# Substitutions in a nanobody directed at an XRE-family regulator

The target was an actinomycete transcriptional regulator with an XRE-family helix-turn-helix domain.

Target sequence: MSERAVPVTSEPPPLWREVLGARLRRMRQRRRLTLTETAALAGISPQYLSEVERGRKDPSSEMISAITGALGVDLAQVLDLTARDLRSGHTLHLLPRDPGASVLAMAA

Starting nanobody: QLQLVESGGGLVQAGGSMRLSCAASRNVILILMGWHRQAPGKQRELVAKIVGNLIIYADSVKGRFTISRDNTKNTVYLQMNSLKVEDTAVYYCAARELRDDETYWGQGTQVTVSS

This is the structural model for those sequences.
């Protein structure tokens, strides 16, 4: 533990589907595609895509492929970036999902 | 370089009909295909757009205009019925390539509706 250790967060680490959803949303927003446009290109409902992006659904392999296809990105790139996001979020435990929770920072 | 080639346009009497076509110069995957228009002194505005199975129309043209797409020819059409003088504008075809963030525009075609 480094000399700059901070209090342990009260919240568990994020689920894989939450990290994946956030990554997909960021890629969509970077491409300046709306939720509705992306859902239409993927052949899914905007409501379903919204739930996937918020980590409230576990998308099947087919759904992930449809979404990545709609975003014009390689699935391998999405998986690599999602794994990096998971390692960073899991290691840091810094930003709880609720604004009222404590913020922690830890040296890895 | 991708080119969008418009055809159609011209002069038509109010109440008449006209069909615009727009074809891509290369066989690439296009998304967000549609039509915009610009009347003199006004900003370019969306008329109709196809996104996958979703079709979006501006309120001013609903029920009068129909957009369609022929994926085998990479071509988009705009059927304009019950034309009004206020439909007078330069009409531009627009699309985005799947892996590119840029919107490609056609050269524009003049539509003039006389009373």
């Amino acid at each position: 533990m480094s000399e700059r250790a901070v209090p342990v967060t009260s919240e568990p680490p994020p689920l894989w589907r939450e990290v994946l959803g956030a990554r997909l949303r960021r890629m969509r927003q970077r491409r300046r595609l709306t939720l509705t446009e992306t859902a239409a290109l993927a052949g899914i409902s905007p409501q379903y895509l919204s739930e996937v992006e918020r980590g409230r659904k576990d998308p099947s392999s087919e759904m992930i492929s449809a979404i990545t296809g709609a975003l014009g990105v390689d699935l391998a790139q999405v998986l690599d970036l999602t794994a990096r996001d998971l390692r960073s979020g899991h290691t840091l435990h810094l930003l709880p999902r609720d604004p009222g929770a404590s913020v922690l920072a830890m040296a890895a | 370089q991708l080119q969008l080639v418009e055809s159609g346009g011209g002069l038509v009497q109010a109440g008449g009909s006209m069909r615009l076509s727009c074809a891509a110069s290369r066989n690439v995957i296009l998304i967000l295909m549609g039509w915009h228009r610009q009347a003199p002194g006004k900003q370019r505005e969306l008329v109709a757009k196809i996104v996958g199975n979703l079709i979006i129309y501006a309120d001013s043209v609903k029920g009068r205009f129909t957009i369609s797409r022929d994926n085998t020819k990479n071509t988009v059409y705009l059927q304009m019925n019950s034309l009004k003088v206020e439909d007078t504008a330069v009409y531009y075809c627009a699309a985005r390539e799947l892996r590119d963030d840029e919107t490609y525009w056609g050269q524009g075609t003049q539509v003039t509706v006389s009373s």

The site comprised the target's basic Arg31 and Arg32, neighbouring Leu33, a helical face bearing Glu37, Ala40 and Leu41, and the loop around Gly72. Numbering is sequential along each chain and follows no antibody scheme. All effects reported here, on structure and binding alike, are plausible model predictions that have not been verified experimentally. Each variant introduced nanobody substitutions into the working design, the best so far, and was compared with it.

## Lys96, Gly99, Glu100 and Ser101

The first variant had lysine in place of Arg96, glycine in place of Arg99, glutamate in place of Asp100 and serine in place of Asp101. In this CDR3 loop, Arg99 had engaged target Gly72 and Asp74, and the others target Arg31. The modelled interface improved, and all four were retained.

Lys96 preserved a hydrogen bond to the target's Arg31 backbone and packing against Leu33, without its predecessor's like-charge approach to Arg31. Salt bridges to target Asp74 and Arg31 disappeared, but binder Glu102 paired with target Arg32, and binder Ile31 reached Leu33. These gains may have outweighed the losses.

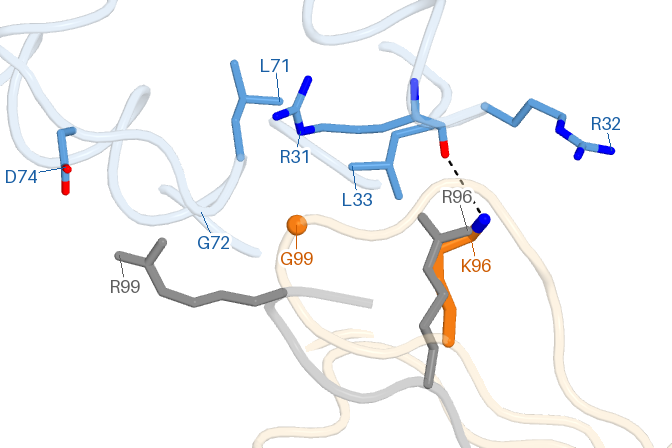
Lysine in place of Arg96 and glycine in place of Arg99 near target Arg31 and Asp74, with old side chains gray, new ones orange and target residues blue. Only one of the repeated predictions is pictured each time, with dashes for its possible hydrogen bonds; the description keeps to bonds found in a majority of the models.

## Ile30 and Asp102

Isoleucine in place of Leu30, which had no consistent contact, accompanied aspartate in place of Glu102, the partner of target Arg32. The variant ranked higher and became the working design. Ile30 remained unengaged and Asp102 kept the salt bridge, so the contacts did not explain the gain.

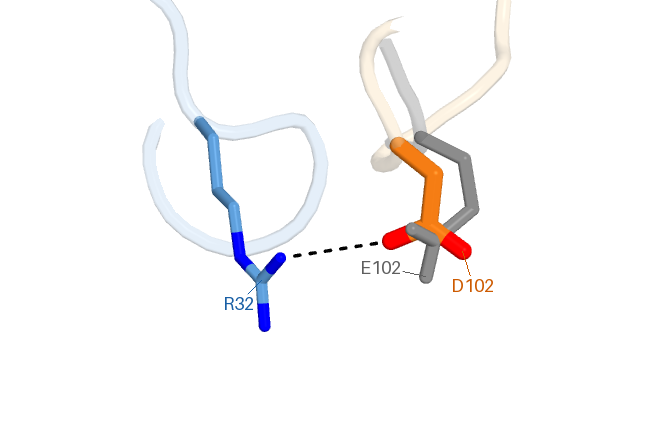
Aspartate in place of Glu102, beside target Arg32.

## Thr51, Ser99, Pro100 and Lys101

Threonine replaced Val51, which lay against target Glu37 and Leu41, while serine, proline and lysine replaced Gly99, Glu100 and Ser101 near target Arg31. Binding was predicted to be much weaker. No reliable binding arrangement emerged; lost hydrophobic packing or repulsion between Lys101 and the target's arginines could have contributed.

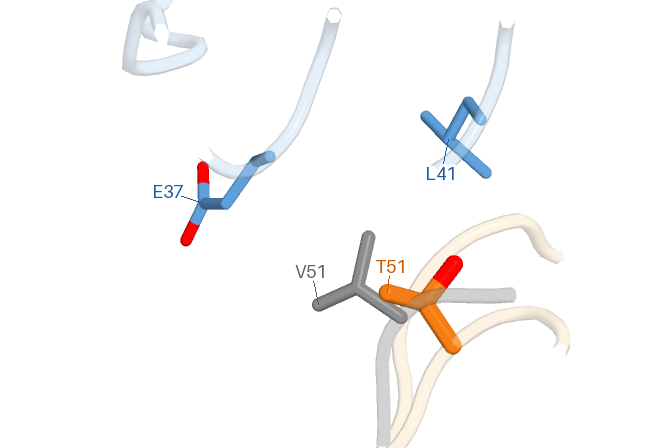
Threonine in place of Val51, overlaid on the earlier pose by target Glu37 and Leu41.

## Asp99

This variant carried only aspartate in place of Gly99, which had grazed target Arg31, Leu71 and Gly72. The predicted effect was strongly negative, and the nanobody could not be placed with confidence. The loop may have benefited from glycine's flexibility, or poorly accommodated a carboxylate there.

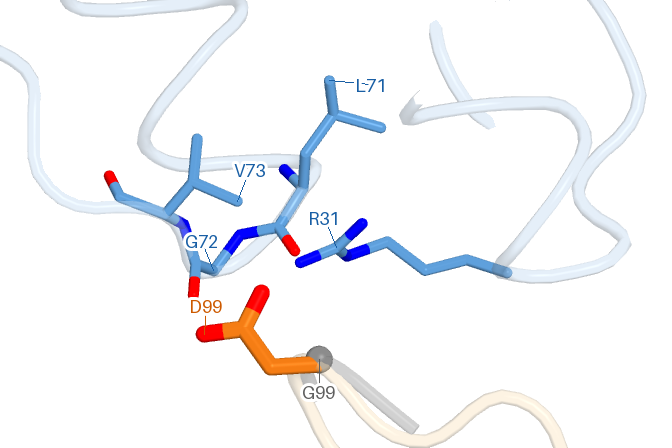
Aspartate in place of Gly99, overlaid on the earlier pose by target Arg31, Leu71 and Gly72.

## Leu51, Asp52, Asp99 and Asp100

Leucine in place of Val51 was combined with aspartate in place of Gly52, Gly99 and Glu100. The first two positions had bordered target Leu41, and the others target Arg31. The variant ranked far lower, with no dependable pose. Asp99, already unfavourable alone, could have sufficed.

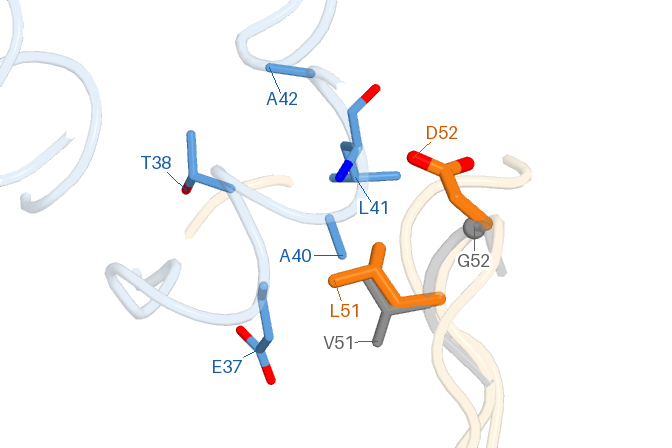
Leucine in place of Val51 and aspartate in place of Gly52, overlaid on the earlier pose by target Glu37 and Leu41.

## Ala31 and Gly101

Alanine took the place of Ile31, which rested on target Leu33 and Leu41, and glycine that of Ser101, which rested on target Arg31. The modelled interface deteriorated sharply. Ala31 reached Leu41 but not Leu33, and Gly101 only skimmed the target's arginines, suggesting that the smaller residues gave up useful packing.

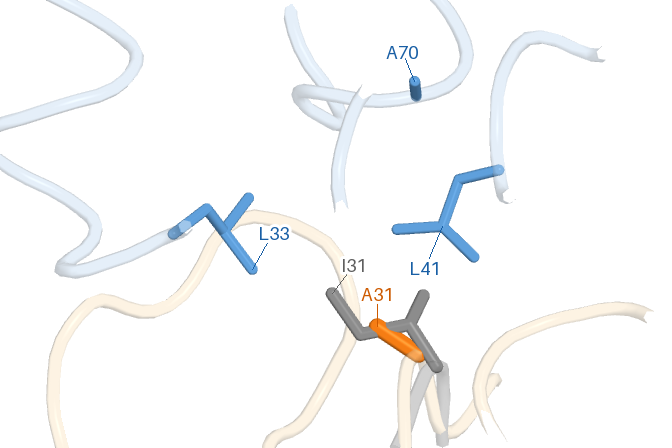
Alanine in place of Ile31, beside target Leu33 and Leu41.

## Arg52

Arginine was introduced in place of Gly52, a CDR2 residue in faint contact with target Leu41. This was predicted to impair binding severely. The pose became uncertain, perhaps because a long, charged side chain had no room beside the target helix.

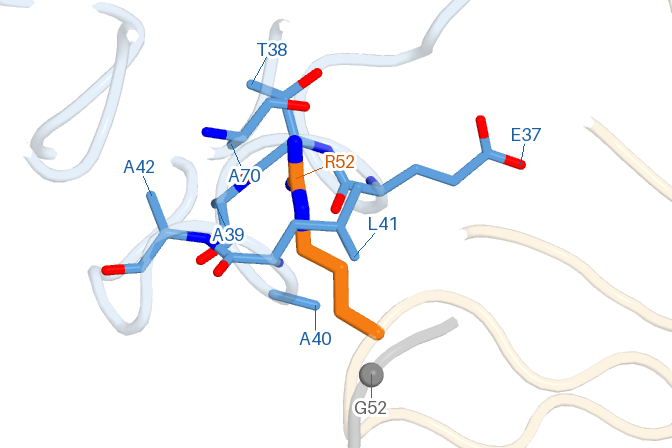
Arginine in place of Gly52, overlaid on the earlier pose by target Ala40 and Leu41.

## Gln100 and Leu102

Glutamine replaced Glu100, which scarcely met target Arg31, and leucine replaced Asp102, which paired with target Arg32. The variant ranked lower. Gln100 stayed peripheral, whereas Leu102 had no lasting contact, making the lost salt bridge the likelier cause.

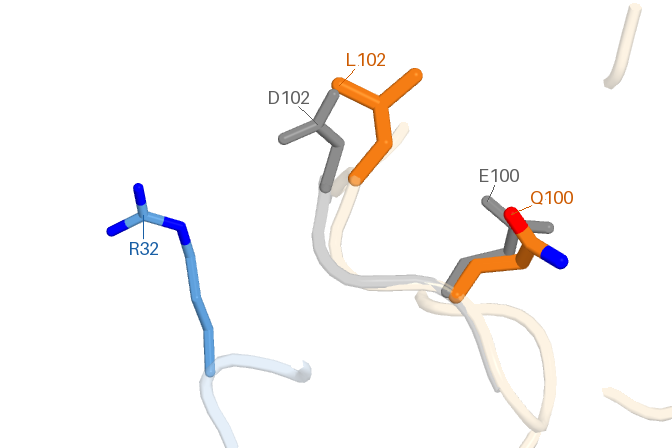
Glutamine in place of Glu100 and leucine in place of Asp102, with target Arg32.

## Tyr54 and Glu98

Tyrosine in place of Leu54 and glutamate in place of Leu98 altered residues lying against target Ala40 and Gly72, respectively. Predicted binding weakened greatly, and the model settled on no clear pose. Those small, uncharged target residues may suit leucine better than a bulkier or charged partner.

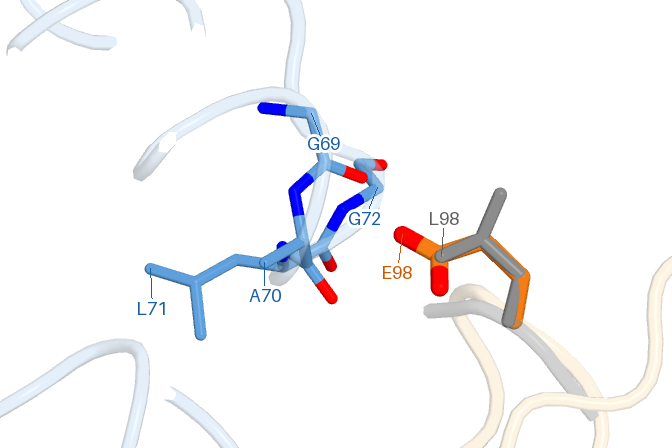
Glutamate in place of Leu98, overlaid on the earlier pose by target Gly72.

## Ala52

Alanine in place of Gly52 added just a methyl group where the binder brushed target Leu41. The variant ranked far lower and lacked a reliable pose. Together with the arginine result, this suggested either very little space or a backbone conformation that favours glycine.

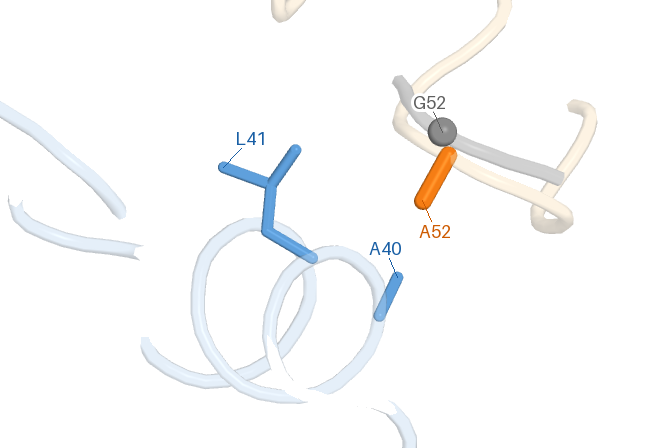
Alanine in place of Gly52, beside target Ala40 and Leu41.

## Phe51, Trp99, Trp100 and Trp101

Phenylalanine replaced Val51, against target Glu37 and Leu41, and tryptophan replaced each of Gly99, Glu100 and Ser101, near target Arg31. The predicted effect was strongly negative. No convincing complex formed in the model, plausibly because the aromatic rings crowded the interface.

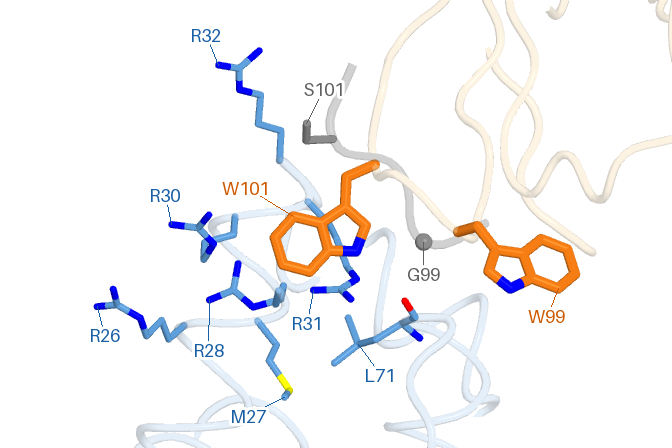
Tryptophan in place of Gly99 and Ser101, overlaid on the earlier pose by target Arg30, Arg31 and Arg32.

## Val31, Leu51, Ser52 and Pro99

Around target Leu41, valine, leucine and serine stood in place of Ile31, Val51 and Gly52; near target Gly72, proline stood in place of Gly99. Much weaker binding was predicted, with the pose unresolved. Both glycines had been sensitive to single substitutions, so their removal was a likely contributor.

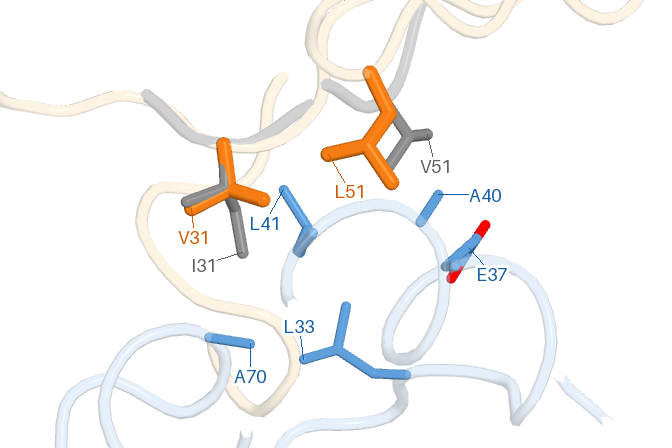
Leucine in place of Val51 and valine in place of Ile31, overlaid on the earlier pose by target Leu33, Glu37 and Leu41.

## Ile32

Isoleucine was placed in CDR1 instead of Leu32, which made only marginal contact with target Glu37. The variant was predicted to bind more tightly and became the working design. Ile32 packed against Glu37, probably because branching nearer the backbone fitted that surface better.

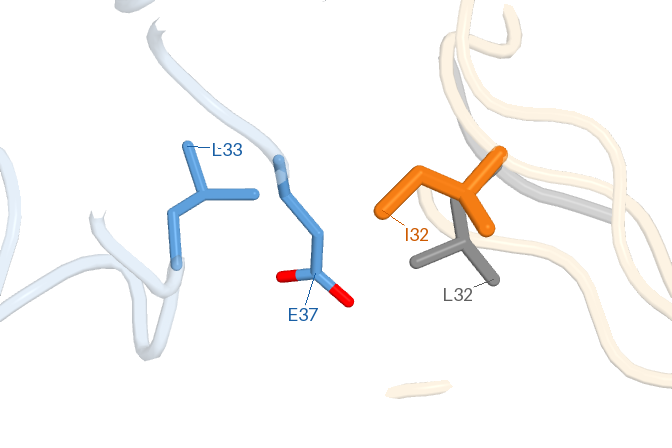
Isoleucine in place of Leu32, beside target Leu33 and Glu37.

## Ile51 and Glu102

This variant had isoleucine in place of Val51, which contacted target Glu37 and Leu41, and glutamate in place of Asp102, which paired with target Arg32. It ranked lower. Those contacts all persisted, leaving the decline unexplained, although either longer side chain might have fitted less well.

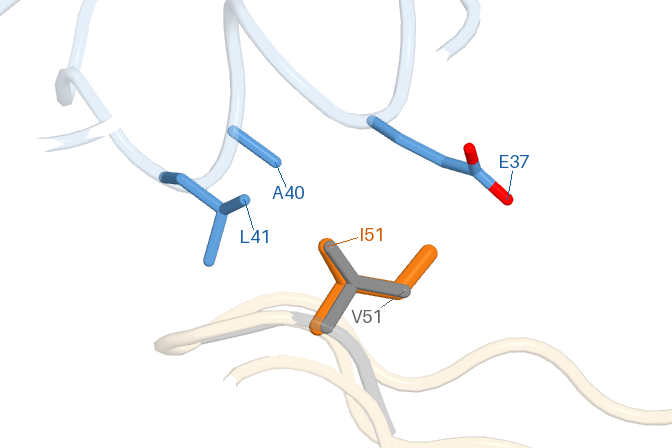
Isoleucine in place of Val51, beside target Glu37 and Leu41.

## Leu31, Arg98, Arg99 and Ser102

Leucine replaced Ile31, arginine replaced both Leu98 and Gly99, and serine replaced Asp102. On the target, Ile31 had touched Leu33 and Leu41, Leu98 had met Gly72, Gly99 had grazed Arg31 and Leu71, and Asp102 had paired with Arg32. The modelled interface deteriorated markedly. Arg98 gained a backbone hydrogen bond to target Arg31, but this apparently could not offset Leu31 missing Leu33 and Ser102 losing the salt bridge. Added positive charge near the target's arginines may also have been costly.

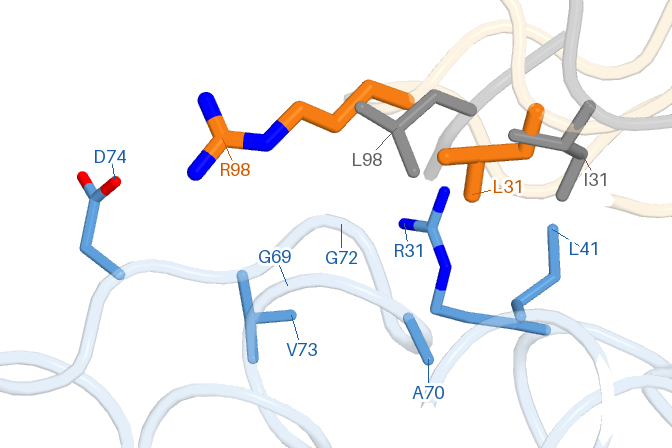
Arginine in place of Leu98 and leucine in place of Ile31, with target Arg31, Leu41 and Gly72.

## His54 and Trp96

Histidine in place of Leu54, next to target Ala40, came with tryptophan in place of Lys96, which engaged the target's Arg31 backbone and Leu33. The pair was predicted to impair binding greatly and gave no trustworthy pose. A rigid indole may have been unable to reproduce lysine's hydrogen bond, though neither substitution was tested alone.

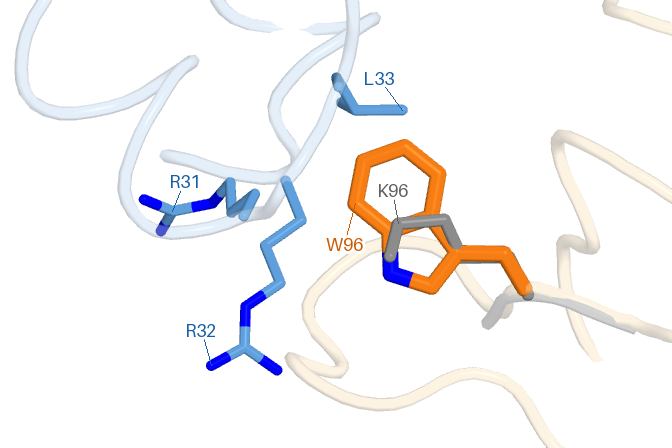
Tryptophan in place of Lys96, overlaid on the earlier pose by target Arg31 and Leu33.

## His49 and Trp98

Histidine replaced Lys49, the salt-bridge partner of target Glu37, and tryptophan replaced Leu98, beside target Gly72. The variant ranked far lower, and its placement was uncertain. Mostly neutral histidine would probably weaken the charge pairing, while tryptophan may have been too large.

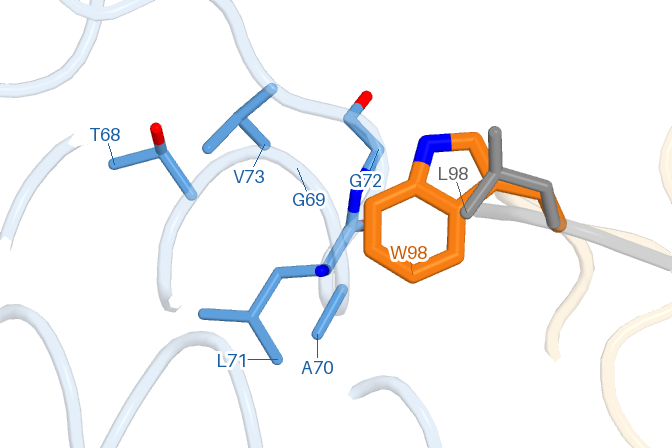
Tryptophan in place of Leu98, overlaid on the earlier pose by target Leu71 and Gly72.

## Asn49, Tyr51, Gln100 and Trp101

Asparagine and tyrosine stood in place of Lys49 and Val51, both contacting target Glu37, and glutamine and tryptophan in place of Glu100 and Ser101, near target Arg31. Predicted binding fell steeply. Without a credible pose, a lost salt bridge and added bulk remained only possible explanations.

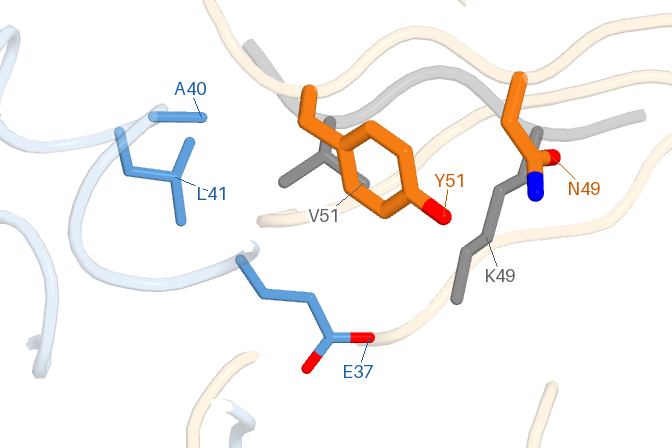
Tyrosine in place of Val51 and asparagine in place of Lys49, with target Glu37, Ala40 and Leu41.

## The resulting design and the target's preferences

The best design was the Ile32 variant, which also carried Ile30, Lys96, Gly99, Glu100, Ser101 and Asp102. It ranked far higher than the starting nanobody, and its interface was predicted with confidence.

Final sequence: QLQLVESGGGLVQAGGSMRLSCAASRNVIIIIMGWHRQAPGKQRELVAKIVGNLIIYADSVKGRFTISRDNTKNTVYLQMNSLKVEDTAVYYCAAKELGESDTYWGQGTQVTVSS

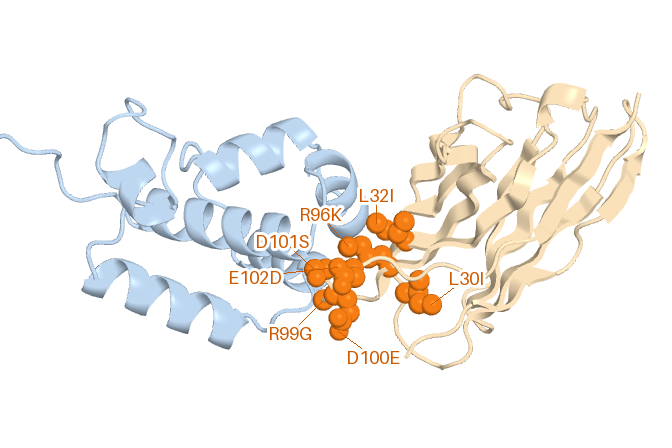
The final complex, with the target pale blue, the binder pale orange and side chains that differ from the start as orange spheres.

The predictions favoured aliphatic binder residues on the target's helical face and adjoining loops: Ile31 on Leu33 and Leu41, Ile32 on Glu37, Val51 on Glu37 and Leu41, Leu54 on Ala40, and Leu98 on Gly72. Around these, they favoured positive Lys49 opposite target Glu37, an acid at position 102 (probably aspartate) opposite target Arg32, and, at target Arg31, a hydrogen-bond donor at Lys96 and a small side chain at Ser101.

Single substitutions gave the clearest support, for isoleucine at binder position 32 and for keeping glycine at 52 and 99. Less directly, the combined substitutions argued against introducing large aromatic residues, trimming the packing side chains or removing the charges that paired with target Glu37 and Arg32.